# Nanobody variants against toxin CcdB

Target, toxin CcdB from Burkholderiales: MARFDVYANPGKHATTTPYLLNVQSDLLDDLGSCVVIPLRRLSDFPNVKLSAHLTPVFEINGENYLLETPKLGAVPRRVLKHAVASLTHEHAKITAALDFLFHGY

Starting nanobody, numbered sequentially along the chain: QVQLVESGGGMVQPGGSLRLSCAASGFTFSSEAMSWVRRAPGKGPEWVSTISELFDIISYADSVKGRFTISRDNAKNTLYLQMNSLKPEDTALYYCATENFYTDDGYDHWGQGTQVTVSS

Backbone model:
């Protein structure tokens, strides 16, 4: 498991929140938990005004997903099995979204 | 005081089904990630399944995937494990447990367990 790995959500609500992004530092890999942000299909938001800074959009497997930065939360690390993608190449946008959430700039 | 009480175990033939329940009290059940853990005779604890309180994320051990289903009912403070297509290898004492978010060895509170025996 590495920071910015993307996990499929295999729960019974997977169609509402198909992916989870690991945003926890790799230096904290001995915690029993991992902080994640839900990634939701952009087409689910046809009439919502979105902030590209706070809630950036990323392509995963040919489709666009909104990072719901304010909905971050911790899950048990053991439930995150088999990353399906990585957003490491987008680290600057993800980090900026987190900075904006916690600092406002 | 945290209490977890498992029930629903018993003897069943291979291929049979059982439904385990875990009644929880003494904490905010809806705020906790919950797990089923089993201990076969002479063996240490084996993780079976986890359900998180956030995002409804669910995970299973490879040995039970497709046969077992974890669920929870927050209104009843109850965790469930539906076990289908049971095998002799599933014979164990089954515990529900709360996840420990601060250490990698994993569980804060355990119940007393309920025995599942799968034999002809």
């Amino acid at each position: 498991m590495a920071r910015f790995d993307v996990y499929a959500n295999p729960g019974k609500h997977a169609t509402t929140t198909p992916y989870l992004l690991n945003v926890q530092s790799d230096l904290l890999d001995d915690l029993g938990s991992c902080v994640v942000i839900p990634l939701r299909r952009l087409s689910d938001f046809p009439n919502v005004k979105l902030s590209a800074h706070l809630t950036p959009v990323f392509e995963i497997n040919g489709e666009n997903y909104l990072l719901e930065t304010p909905k971050l939360g911790a899950v048990p690390r053991r439930v995150l099995k088999h990353a399906v993608a990585s957003l490491t190449h987008e680290h600057a946008k993800i980090t900026a979204a987190l900075d904006f959430l916690f600092h406002g700039y | 005081q945290v209490q977890l009480v498992e029930s629903g175990g018993g003897m069943v033939q291979p291929g049979g089904s059982l439904r385990l329940s875990c009644a929880a009290s003494g904490f905010t059940f809806s705020s906790e990630a919950m797990s089923w853990v089993r201990r076969a005779p002479g063996k240490g604890p084996e993780w079976v399944s986890t359900i998180s309180e956030l995002f409804d994320i669910i995970s299973y051990a490879d040995s039970v995937k497709g046969r077992f289903t974890i669920s929870r009912d927050n209104a009843k403070n109850t965790l469930y494990l539906q076990m289908n297509s049971l095998k002799p290898e599933d014979t164990a004492l089954y515990y529900c447990a709360t996840e420990n978010f601060y250490t990698d060895d994993g569980y804060d509170h355990w119940g007393q367990g309920t025995q599942v025996t799968v034999s002809s």

Every structure and binding outcome here is a prediction, and nothing has been measured.

Round 1. The nanobody mutations F55->S/D56->E are predicted to make it bind far more weakly than the starting design, which remains the parent. In CDR2, F55 lies against target L20, V36, P38, G73 and V75, while D56 rests on target H13. The variant has no reliable pose, but serine would probably leave that largely nonpolar patch unfilled.

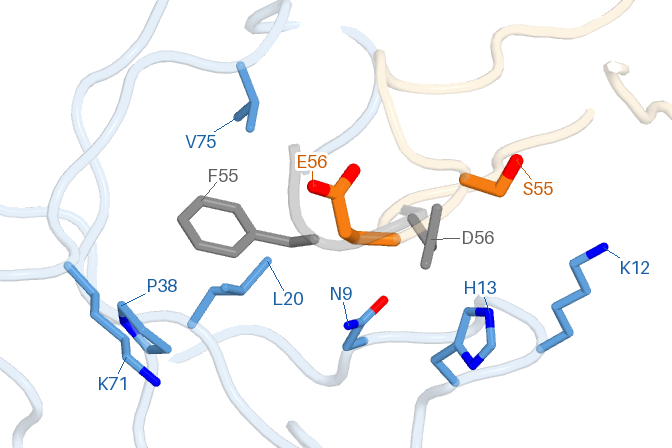
F55->S/D56->E laid onto the parent's pose, with old side chains gray, new ones orange and target residues, including H13, L20, P38 and V75, blue. In every panel, a dashed line is a polar contact in that particular model; the discussion ignores those that don't recur across predictions.

Round 2. With S59->F/T103->L, predicted binding is much weaker, and the parent stays. Its S59 contacts target V79, while T103 in CDR3 only grazes target D30, L31 and G32. Both mutations replace a small hydroxyl side chain with a larger hydrophobic one, but without a dependable pose the cause is unclear.

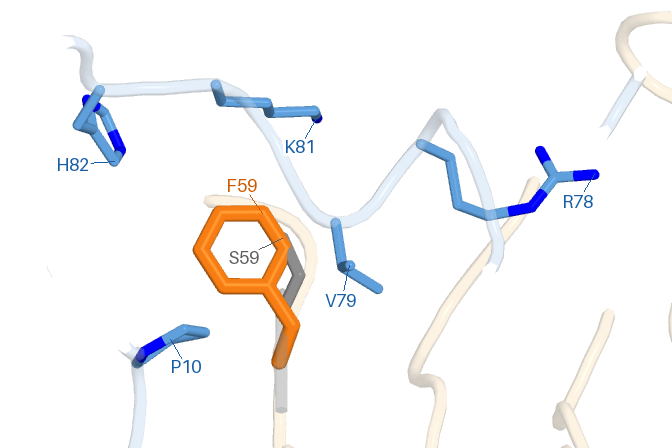
S59->F beside target P10, V79 and K81.

Round 3. S30->G/I58->T leaves predicted binding about the same and is not carried forward. Nanobody position 30 makes no lasting target contact in either form. Position 58 skims target P10 and G11, plus K12 as threonine, so both sites appear peripheral.

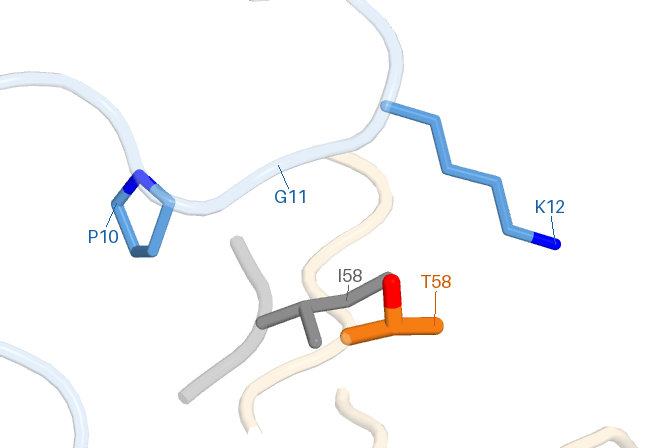
I58->T near target P10, G11 and K12.

Round 4. The L54->I/I57->F variant is predicted to bind far more weakly and is dropped. The parent's L54 sits against target G73, and its I57 meets target L20, V75 and V79. Both positions stay hydrophobic, yet the variant cannot be placed with confidence, suggesting that shape matters at one or both.

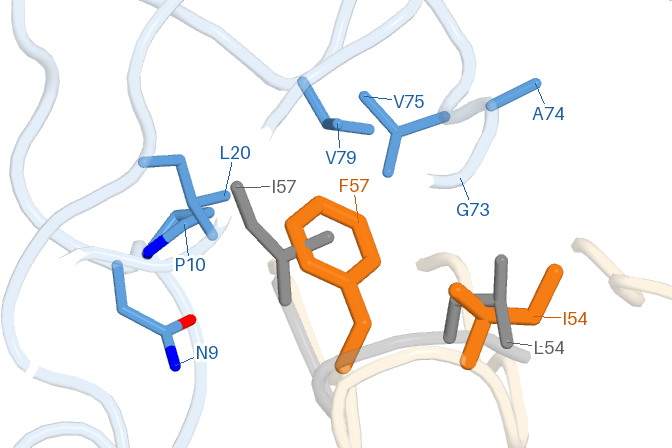
L54->I/I57->F with target L20, G73, V75 and V79.

Round 5. L54->I/I57->R gives much weaker predicted binding, so the parent is kept. No trustworthy pose emerges. Arginine would bring a charge to the nonpolar target residues L20, V75 and V79. However, L54->I is shared with round 4, and moving the side chain's branch closer to the backbone could contribute to both losses.

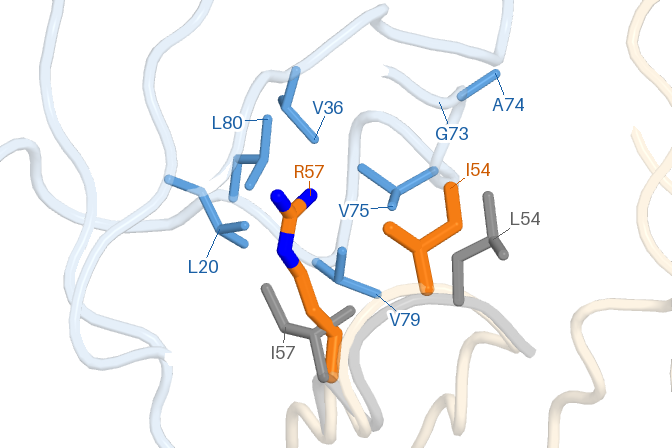
L54->I/I57->R laid onto the parent's pose, near target L20, G73, V75 and V79.

Round 6. Carrying F55->M/D56->N, the nanobody is predicted to bind far more weakly, and neither mutation is retained. Its placement is uncertain. Methionine is hydrophobic but lacks the flat ring that the parent sets against target L20, V36, P38 and V75. This suggests a need for phenylalanine, although position 56 changes too, as in round 1.

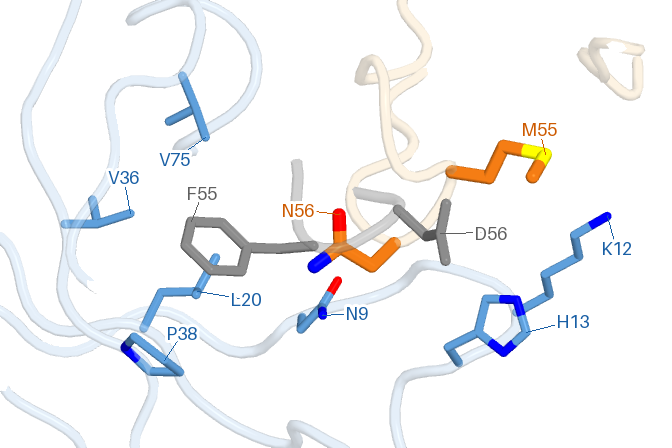
F55->M/D56->N laid onto the parent's pose, with target H13, L20, V36, P38 and V75.

Round 7. T50->Y/T103->N is predicted to bind more weakly than the parent and is set aside. Y50 still contacts target P76 and V79, and N103 stays peripheral. Nanobody D56 gains a hydrogen bond to target T16, but A33, I57 and E99 lose their packing on target P76, V79 and R78, respectively. The larger ring may push these neighbours away from the target.

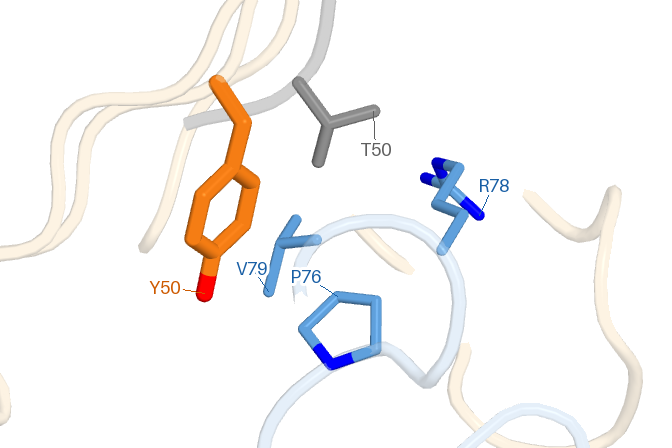
T50->Y beside target P76, R78 and V79.

Round 8. After L54->T/E99->A, predicted binding is far weaker, and the parent stands. Threonine offers less nonpolar surface to target G73, and alanine cannot form the salt bridge that E99, in CDR3, makes with target R78. Either loss could matter, and there is no reliable pose to help separate them.

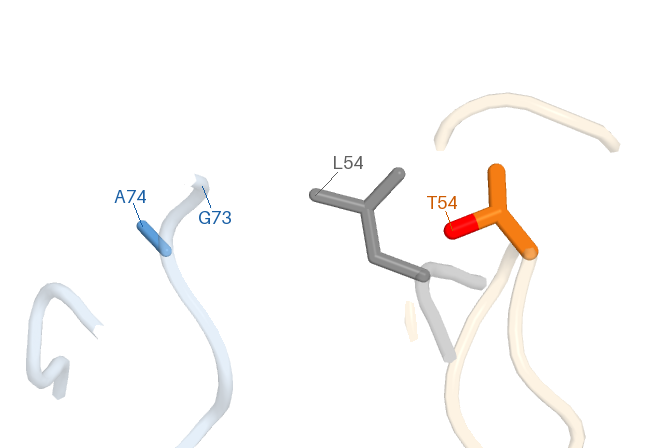
L54->T laid onto the parent's pose, beside target G73 and A74.

Round 9. The pair T50->E/S52->Y is predicted to bind much more weakly and is discarded. The parent's T50 rests on target P76 and V79, while its S52 lightly touches target V75 and P76. A charge against this nonpolar surface, or crowding by tyrosine, might explain why no convincing pose is found.

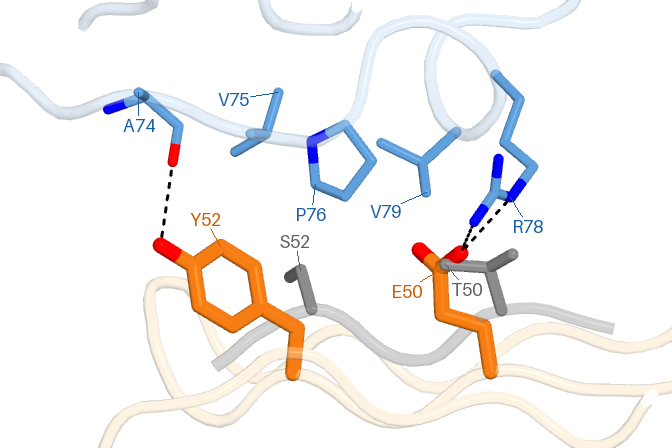
T50->E/S52->Y with target V75, P76, R78 and V79.

Round 10. With D56->G/D104->K, the nanobody is predicted to bind more tightly and becomes the parent. Position 56 trades packing on target H13 for a backbone hydrogen bond to it. K104 keeps the packing and backbone pairing with target D30, and the backbone of nanobody G106 gains a hydrogen bond to target R78. Glycine may ease the CDR2 turn, and lysine may suit the acidic target D29 and D30 better than aspartate does, but neither effect is isolated.

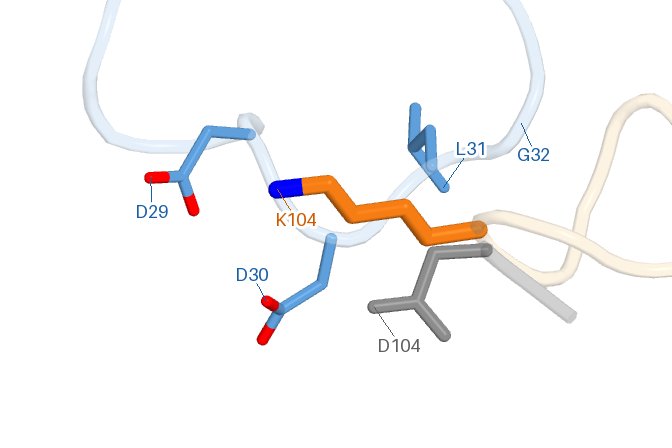
D104->K beside target D29, D30, L31 and G32.

Round 11. G56->A/K104->V weakens predicted binding, so the parent keeps G56 and K104. A56 loses the hydrogen bond to target H13 and only brushes target N9. V104 preserves the contacts with target D30, and nanobody I57 gains one with target P10. The cost may lie in reduced backbone freedom, the lost positive charge, or both.

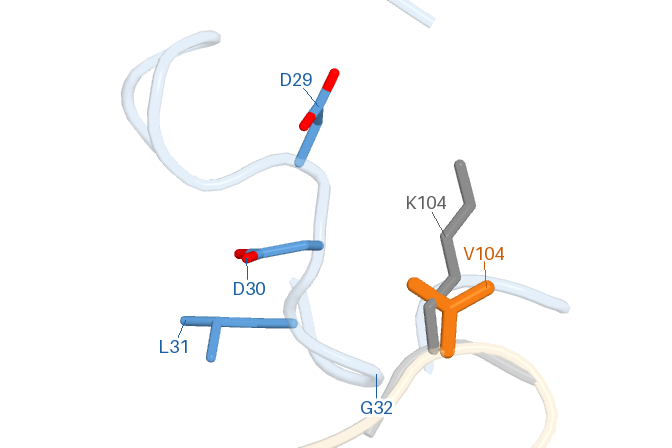
K104->V beside target D29, D30, L31 and G32.

Round 12. The G56->Q/F101->I variant is predicted to bind more weakly and is not kept. Q56 loses the hydrogen bond to target H13. I101 retains backbone pairing with target G32 and packing on S33, but gives up the hydrogen bonds to target S33 and the contacts with target A74, V75 and P76. Isoleucine seems too short to span both target loops as the ring does.

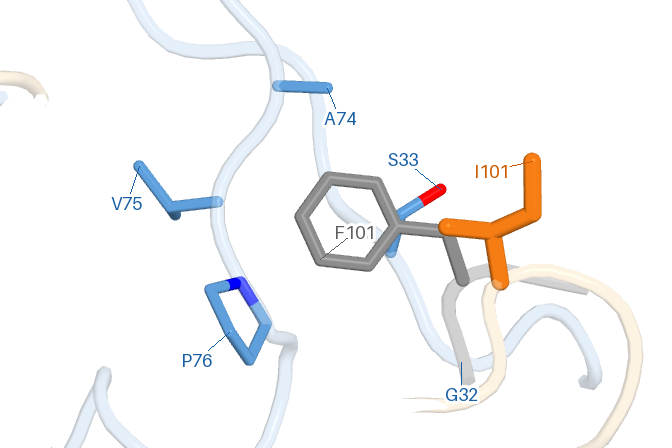
F101->I with target G32, S33, A74, V75 and P76.

Round 13. S59->R/T103->R is predicted to bind about as tightly as the parent, which stays. R59 adds packing on target P10 and hydrogen bonds to the backbone of target A8 and V79, while R103 remains peripheral. Meanwhile target K81 loses its contacts with framework W47, Y60 and D62, including a salt bridge. The gains and losses may cancel.

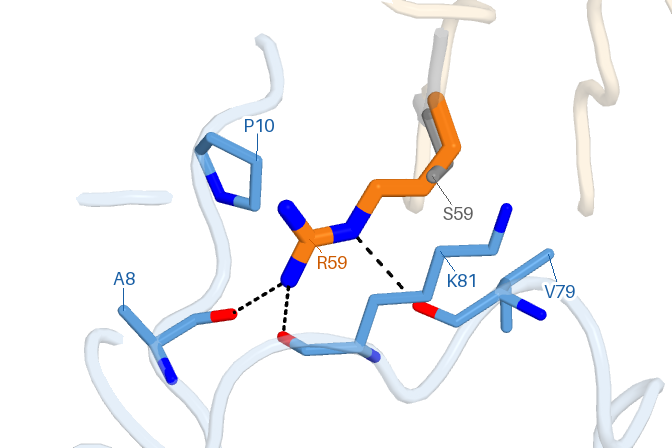
S59->R near target A8, P10, V79 and K81.

Round 14. For D105->Q/Y107->Q, predicted binding is weaker, and the parent is unchanged. Its Y107 both lies against and hydrogen-bonds to target R78, which Q107 hardly reaches. Position 105 loses its faint contact with that arginine, nanobody E99 its packing and G106 its hydrogen bond. New contacts from I57 to target P10 and from T103 to target G32 apparently do not compensate.

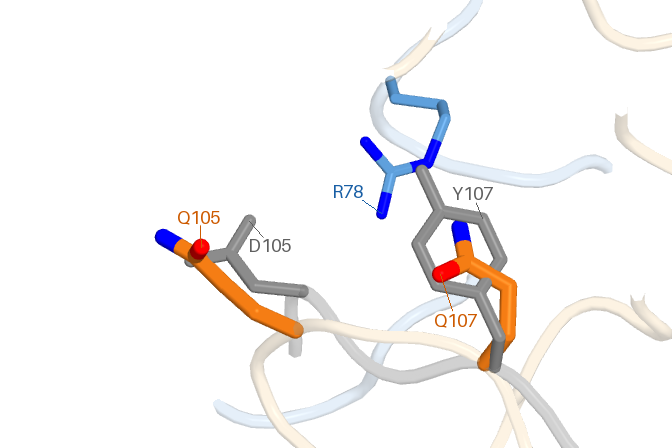
D105->Q/Y107->Q around target R78.

Round 15. The I57->F/T103->K variant is predicted to bind more tightly and takes over as the parent. F57 keeps target L20 and V79, leaves V75, and reaches target Y7, A8, N9 and Y19. Nanobody T50 gains packing on target P76, and S52 on target V75 and V79, although the backbone hydrogen bonds from F55 to target N9 and G106 to target R78 disappear. Broader packing may help, as may the charge of K103, which only skims the loop around target D30. Since F57 is tolerated here, L54->I becomes the likelier cause of the loss in round 4.

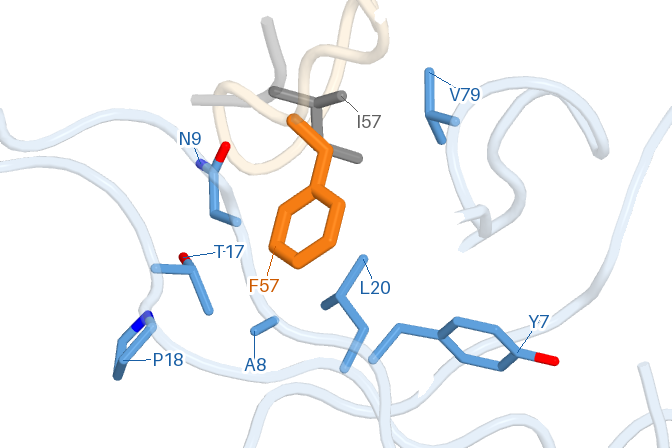
I57->F among target Y7, A8, N9, L20 and V79.

Round 16. S52->L/F57->I tightens predicted binding, and both mutations are kept. L52 contacts target V75 but no longer V79, while the restored I57 covers target P10, V75 and V79. Nanobody F55 regains its backbone hydrogen bond to target N9 as G56 loses one. S59 picks up target P10 and shifts its hydrogen bond from the backbone of target R78 to that of V79, while T50 leaves target P76. Leucine and isoleucine may fill this surface better as a pair, though their separate effects are unknown.

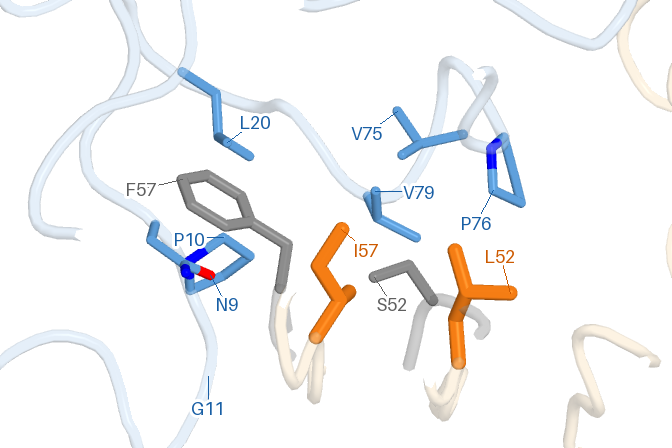
S52->L/F57->I with target N9, P10, V75 and V79.

The best design overall comes from round 16. It carries S52->L/D56->G/T103->K/D104->K relative to the start and is predicted to bind far more tightly, with a confidently modelled interface.

Final nanobody: QVQLVESGGGMVQPGGSLRLSCAASGFTFSSEAMSWVRRAPGKGPEWVSTILELFGIISYADSVKGRFTISRDNAKNTLYLQMNSLKPEDTALYYCATENFYKKDGYDHWGQGTQVTVSS

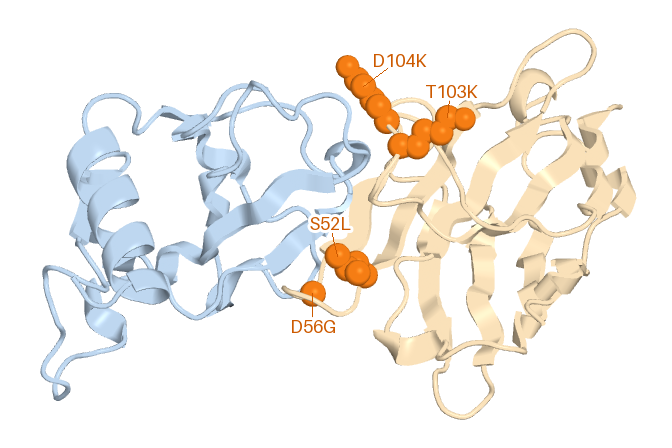
The final complex, with the target pale blue, the nanobody pale orange and side chains that differ from the start as orange spheres.

Against CcdB, the predictions favor a hydrophobic CDR2: F55 on the patch around target L20, V36 and P38, L54 on target G73, and L52 with I57 over target V75. In CDR3 they favor an aromatic F101 reaching from target S33 to P76, with an acidic E99 and an aromatic Y107 holding target R78. Framework Y60 and D62 secure target K81. Glycine at nanobody position 56 and lysines at 103 and 104, near target D30, accompany tighter predicted binding.

The predictions argue against removing the nanobody's rings at 55, 101 or 107, losing the charge at 99, or placing a beta-branched residue at 54. They also disfavor tyrosine or glutamate at 50, tyrosine at 52, arginine at 57, and F59 combined with L103. Because every round pairs mutations, each single-position preference remains an inference.